Mutations in a minibinder designed against Corynebacterium glutamicum thiol peroxidase

The starting design was an 87-residue minibinder modelled with three helices and its C-terminal tip resting against thiol peroxidase from Corynebacterium glutamicum. All structures and binding outcomes described here were predicted, and none was measured.

Target sequence: MAKTHFQGNETATSGELPQVGDNLAEFNLVNTELGEVSSKDFQGRKLVLNIFPSVDTGVCATSVRKFNEAAASLENTTVLCISKDLPFALGRFCSAEGIENVTPVSAFRSTFGEDNGIVLEGSPLKGLLARSVIVVDENGKVAYTQLVDEISTEPDYDAALAALN

Starting binder sequence: GKVYKYTYAQLFVFLVFLNYKYGKVNDKIYEDYWEAVENKDEKYKGEVEGIVYYYKDDYFYVEAKDEKYEDELENLVEEFKNILNSI

Structure prediction before any mutation:
């Protein structure tokens, strides 16, 4: 179990993020058109997994917008924005409001959170995904991870993007 | 009484919060929420501990079942607002 904080109060996650060099666990997530998004779809591509509790909130929304902006200049990279929100909620948030360069995906019917050790075990957010980032290289190997220490704060965008090199 | 309006995602987090407070939000409640959104079911009403929530016009609305729950709902909504501002 790893630890993060909500409003300065320590809370545990369900396990640990993968280590740099690990193969990322296979996943199946749902896009805003109710289509399946499988880890197998990204063979040969780099991934940035931007993970957060819920999209219609300030810090989560900012992280989606900032990664969307950065993604416009990335080569051979897919950015997935992942939460347990329903696909319908993600679609509503991202509908023509300038979110075109990242892929919002829902983990609501998936073990993705458990498989990566990022399900919150306590606080009013129990069961949602801890704020975290996973970067995966084109060979499917984890290149970078961050469990954000305080859920109320933004991830380290520069560190995540630097890991794409 | 007073009626509170939430997006789909905000209502989902509200149900997560109610489960934290009461331990009475289960998989069926989440499935019913999901089904109401998918089908745009304006006849759908859910209830947890005297707190009623329902779908209308692409939003969810939350209100007390009756007058005796109004003060508690107001306190819950105030606490929830703090939570939403923190994520």
């Amino acid at each position: 179990m790893a630890k993060t904080h909500f409003q300065g109060n320590e809370t545990a996650t369900s396990g640990e993020l993968p280590q740099v060099g690990d193969n990322l666990a296979e996943f199946n997530l749902v896009n805003t058109e109710l289509g399946e998004v499988s880890s197998k779809d990204f063979q040969g591509r780099k991934l940035v997994l931007n993970i957060f509790p819920s999209v219609d909130t300030g810090v989560c929304a900012t992280s989606v917008r900032k990664f969307n902006e950065a993604a416009a200049s990335l080569e051979n990279t897919t950015v997935l924005c992942i939460s347990k929100d329903l696909p319908f909620a993600l679609g509503r948030f991202c509908s023509a409001e300038g979110i075109e360069n990242v892929t919002p995906v829902s983990a609501f019917r998936s073990t993705f959170g458990e498989d990566n050790g990022i399900v919150l075990e306590g606080s009013p957010l129990k069961g949602l995904l801890a704020r975290s980032v996973i970067v995966v290289d084109e060979n499917g190997k984890v290149a970078y991870t961050q469990l954000v220490d305080e859920i109320s704060t933004e991830p380290d965008y520069d560190a995540a993007l630097a890991a794409l090199n | 009484g007073k009626v509170y309006k939430y997006t789909y995602a905000q209502l989902f987090v509200f149900l997560v919060f109610l489960n934290y407070k009461y331990g009475k939000v289960n998989d069926k409640i989440y499935e019913d929420y999901w089904e109401a959104v998918e089908n745009k079911d304006e006849k759908y009403k859910g209830e947890v501990e005297g707190i009623v929530y329902y779908y209308k016009d692409d939003y969810f609305y939350v209100e007390a079942k009756d007058e005796k729950y109004e003060d508690e709902l107001e306190n819950l909504v105030e606490e929830f607002k703090n939570i939403l501002n923190s994520i």

On binder helix 1, A9 and Q10 met target D56, while F12, V13, V16 and Y20 covered a largely hydrophobic patch around target P124, L125 and L128. Helix 2 lay against target L86, F88, F108 and R109, and helix 3 reached target F6 and Q7. Each mutant was made from the current lead, meaning the best design so far, and mutations always refer to the binder.

I87Y replaced the terminal isoleucine, which nestled among target F6, P53, T57 and L125 while its backbone hydrogen-bonded to target T57, V59, C60 and R131. The mutant came out far behind the starting design in the prediction. No reliable pose emerged, but a bulky, polar-tipped ring probably could not fit this hydrophobic site without displacing the backbone.

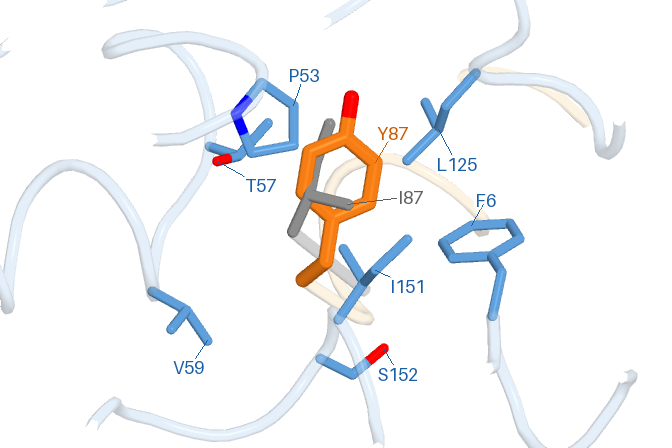
Binder I87Y near target F6, P53, T57 and L125, with the old side chain gray, the new one orange and target residues blue. Dashes in these pictures mark polar contacts in a single prediction; a bond that most other predictions lack is treated as absent in the text.

V13E/Y59Q changed a valine touching target L128 and a tyrosine that lay against and hydrogen-bonded to target R92. The pair was predicted to destabilize the complex severely, and the binder could not be placed with confidence. Burying a charge beside leucine or losing the ring beside arginine could each have been responsible.

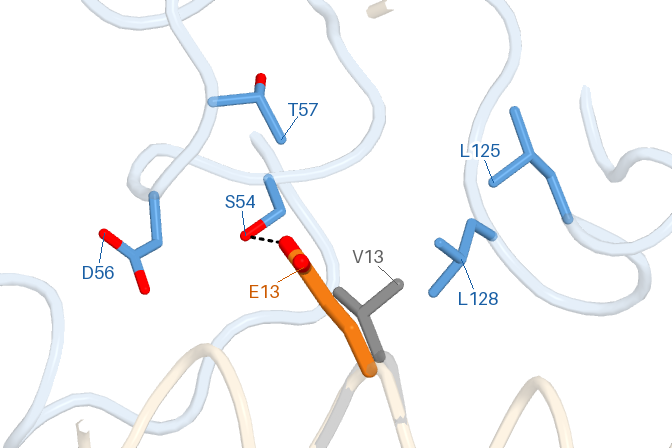
Binder V13E with target S54, D56, L125 and L128.

In A9S/W34F/D58G/S86N, the original alanine touched target D56, and the tryptophan met target L86, F108 and R109. The aspartate made a backbone hydrogen bond to target R92, and the serine contacted target F6, Q7 and S152. This combination fell far behind in the prediction. With no dependable structure, the loss could not be traced to any one mutation.

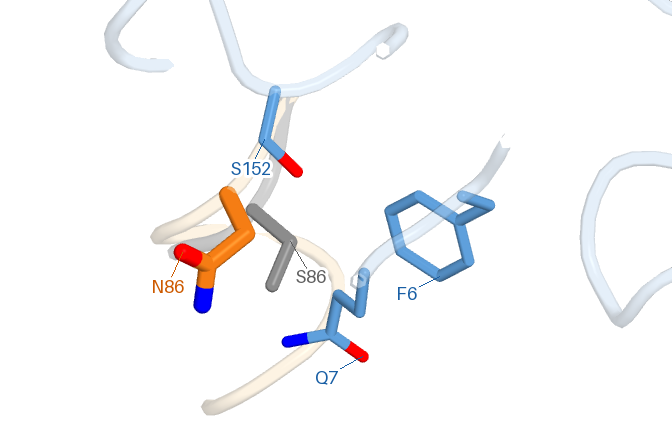
Binder S86N with target F6, Q7 and S152.

D58W altered only the loop residue whose backbone bonded to target R92. A large destabilization was predicted. The tryptophan leaned on target F88, but the R92 bond disappeared, as did the hydrogen bond from binder Q10 to target D56. Aspartate may have supported a loop shape that helped seat the binder.

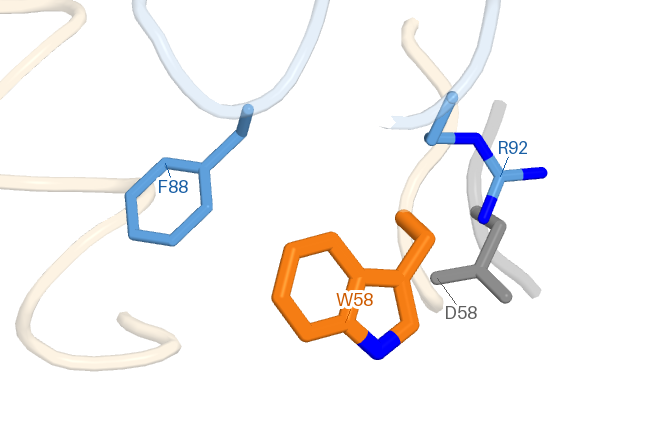
Binder D58W with target F88 and R92.

Y8L/A9S/W34F/S86N revisited three earlier mutations and also replaced a tyrosine resting on target F88 and A89. It came out about level in the prediction, so the starting design remained the current lead. Binder L8 retained target A89, and binder S9 gained a hydrogen bond to target D85, while binder F34 lost target R109 and binder N86 lost the hydrogen bond to target Q7. Tolerance of the shared mutations cast suspicion on D58G in the earlier combination, although Y8L might have compensated here.

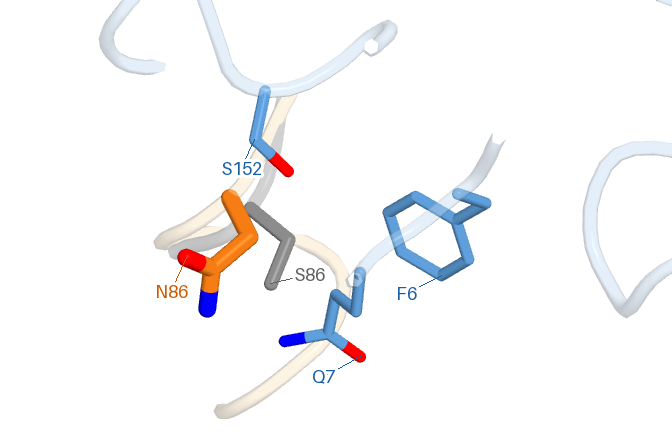
Binder S86N beside target F6, Q7 and S152.

W34Y exchanged the ring lying on target L86, F108 and R109. Predicted stability was essentially unchanged, and the mutant was set aside. Tyrosine kept the two hydrophobic partners and hydrogen-bonded to the arginine, suggesting that a smaller aromatic ring sufficed.

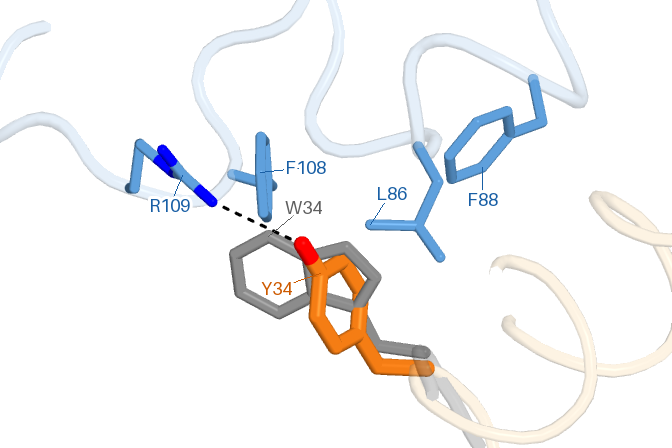
Binder W34Y with target L86, F88, F108 and R109.

V13I added one carbon to the valine touching target L128. The prediction put it far behind the current lead. Isoleucine also reached target S54, but binder T7 and Q10 lost contacts with target D56. The extra bulk may have shifted helix 1, and a tight site would also fit the result with V13E/Y59Q.

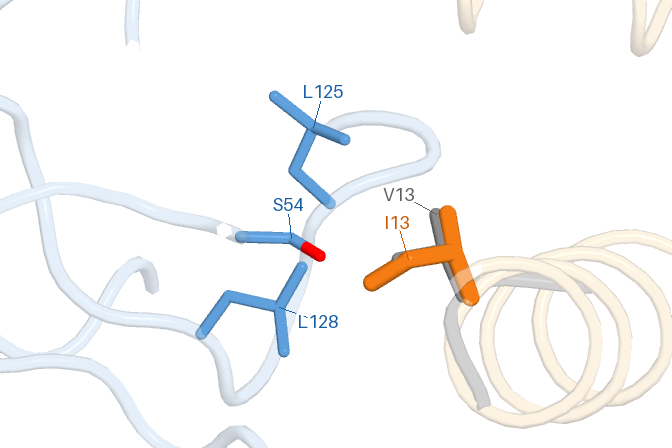
Binder V13I with target S54, L125 and L128.

Y8D put a short acid in place of the ring on target F88 and A89. It was predicted to stabilize the complex and became the current lead. The aspartate still touched target A89 and formed a salt bridge with target R92, while binder F12 gained target F108. That attraction apparently outweighed repulsion from nearby target D56.

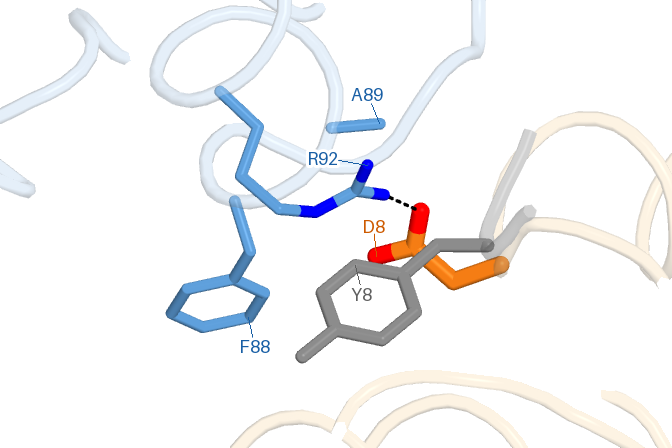
Binder Y8D with target F88, A89 and R92.

A9N/F17I, built on Y8D, changed the alanine against target D56 and a phenylalanine that only grazed target P124. The mutant trailed by a wide margin in the prediction and had no trustworthy pose. Asparagine may have been too large where alanine and serine had fitted, though an effect of F17I could not be excluded.

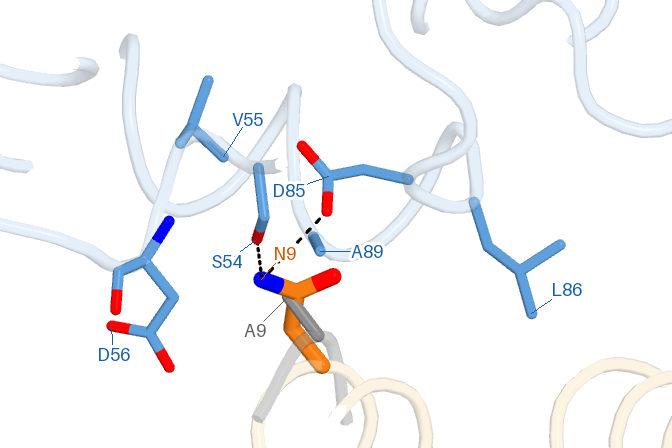
Binder A9N with target S54, D56, D85 and A89.

D8A removed the carboxylate paired with target R92, shortening a side chain that also touched target A89. This was predicted to destabilize the complex. Alanine made no salt bridge and scarcely reached A89, and contacts with target F108, R109 and L128 were lost elsewhere. The result supported a real contribution from the charge pair in the model.

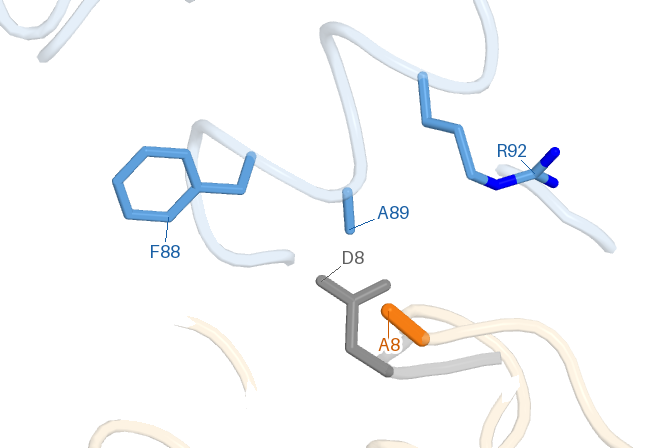
Binder D8A with target F88, A89 and R92.

F12L/W34Y/E38L/Y44F changed a phenylalanine on target K84, F108 and L128, the tryptophan on target L86, F108 and R109, a glutamate on target F88, and a loop tyrosine without a consistent target partner. The mutant edged slightly ahead in the prediction, and all four mutations were carried forward. Binder L38 contacted target F88 and F108, whereas binder L12 kept target K84 and L128, and binder Y34 kept only target L86. Binder F44 stayed off the interface. Leucine plausibly suited the aromatic patch better than glutamate, but its contribution was not isolated.

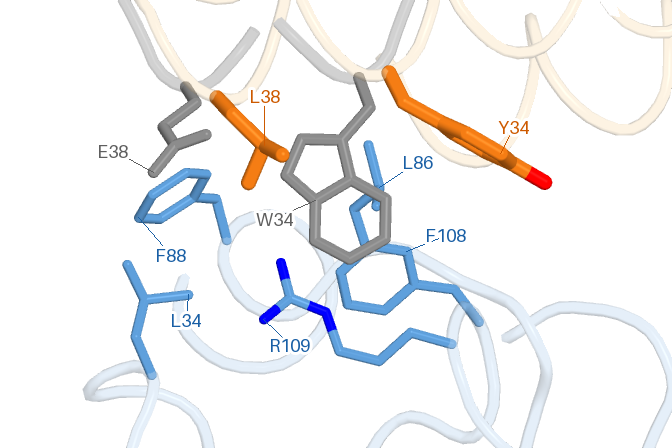
Binder W34Y/E38L with target L86, F88, F108 and R109.

F17L/Y33L trimmed two rings, the first brushing target P124 and the second resting on target L86. It came out ahead in the prediction and became the current lead. Both leucines made only glancing contact, but binder Y30 now met target K84 and F108, and binder E31 reached target R109. Binder T7 released target D56, and binder D8 left target A89. The smaller side chains may have let helix 2 settle differently, though neither could be credited alone.

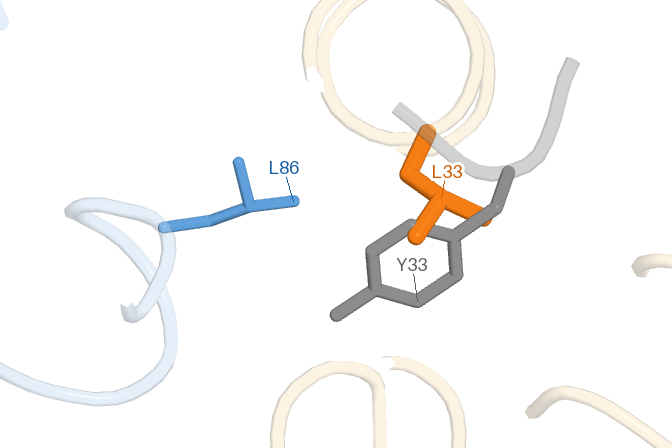
Binder Y33L with target L86.

D8E lengthened the acid bridging to target R92. A slight destabilization was predicted, so aspartate stayed. Glutamate preserved the bridge, touched target L86, F88 and A89, and hydrogen-bonded to the A89 backbone, but binder Y34 lost target L86 and binder I87 lost target P53. The local gains may have come at the expense of fit elsewhere.

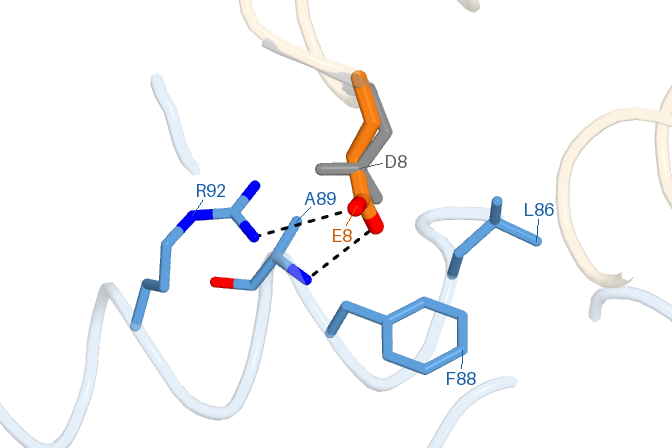
Binder D8E with target L86, F88, A89 and R92.

L38K introduced a charge where leucine lay on target F88. The prediction showed no appreciable change, and leucine was retained. Lysine hardly touched the ring, and binder I87 lost target P53. Hydrophobic contact from position 38 therefore seemed dispensable in this design.

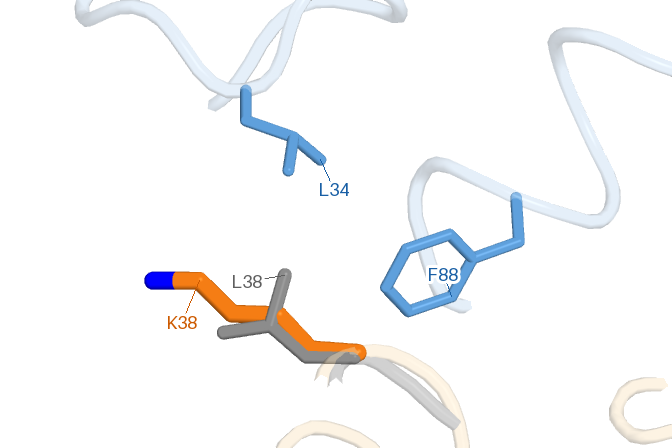
Binder L38K with target L34 and F88.

N82D converted a helix 3 amide, by then hydrogen-bonded to target Q7, into an acid. The mutant roughly tied with the current lead in the prediction and was not adopted. The bond to Q7 persisted, presumably because either side chain can accept it, although binder S86 lost its backbone bond to target S152.

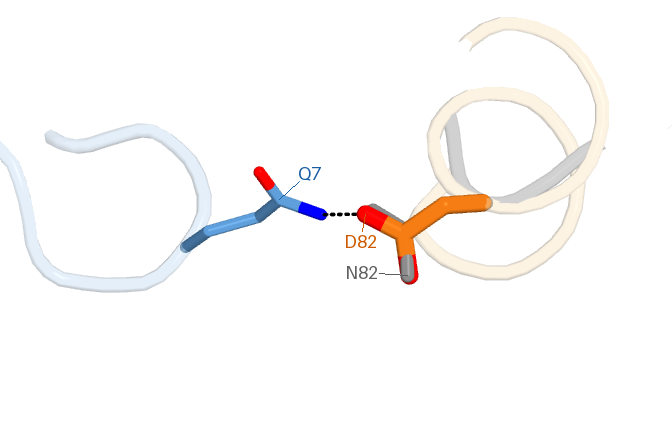
Binder N82D with target Q7.

The best design overall was Y8D/F12L/F17L/Y33L/W34Y/E38L/Y44F, which came out far ahead of the start in the prediction and had a confidently modelled interface.

Final binder sequence: GKVYKYTDAQLLVFLVLLNYKYGKVNDKIYEDLYEAVLNKDEKFKGEVEGIVYYYKDDYFYVEAKDEKYEDELENLVEEFKNILNSI

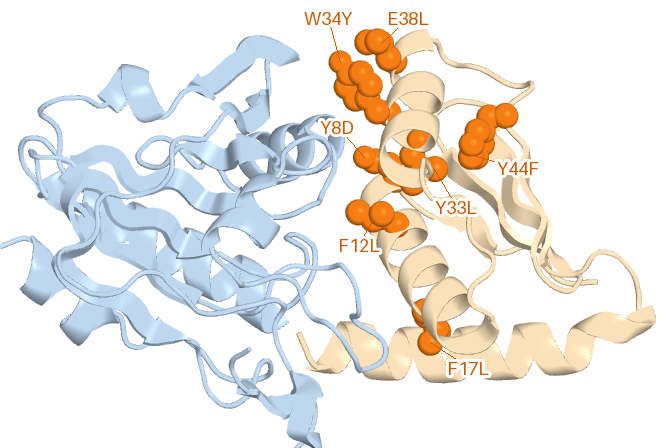
The final complex, with the target pale blue, the binder pale orange and side chains that differ from the start as orange spheres.

The predictions favored a binder with a terminal I87 seated among target F6, P53, T57 and L125, its backbone available for hydrogen bonds, and an acid at position 8, preferably aspartate, facing target R92. Binder V16, Y20 and I83, which were never varied, supplied hydrophobic cover for target P124, L125 and L128. On helix 2, aromatic Y30 and Y34 and aliphatic V37 covered the patch around target L86, F88 and F108, and binder E31 paired with target R109, an arrangement favored with leucines at binder positions 17 and 33. Binder position 34 accepted different aromatic rings, and positions 38 and 82 tolerated charge. The predictions argued against tyrosine at binder position 87, anything larger than valine at 13, replacing D58 or removing the acid at 8, and, less certainly, against going beyond alanine or serine at 9.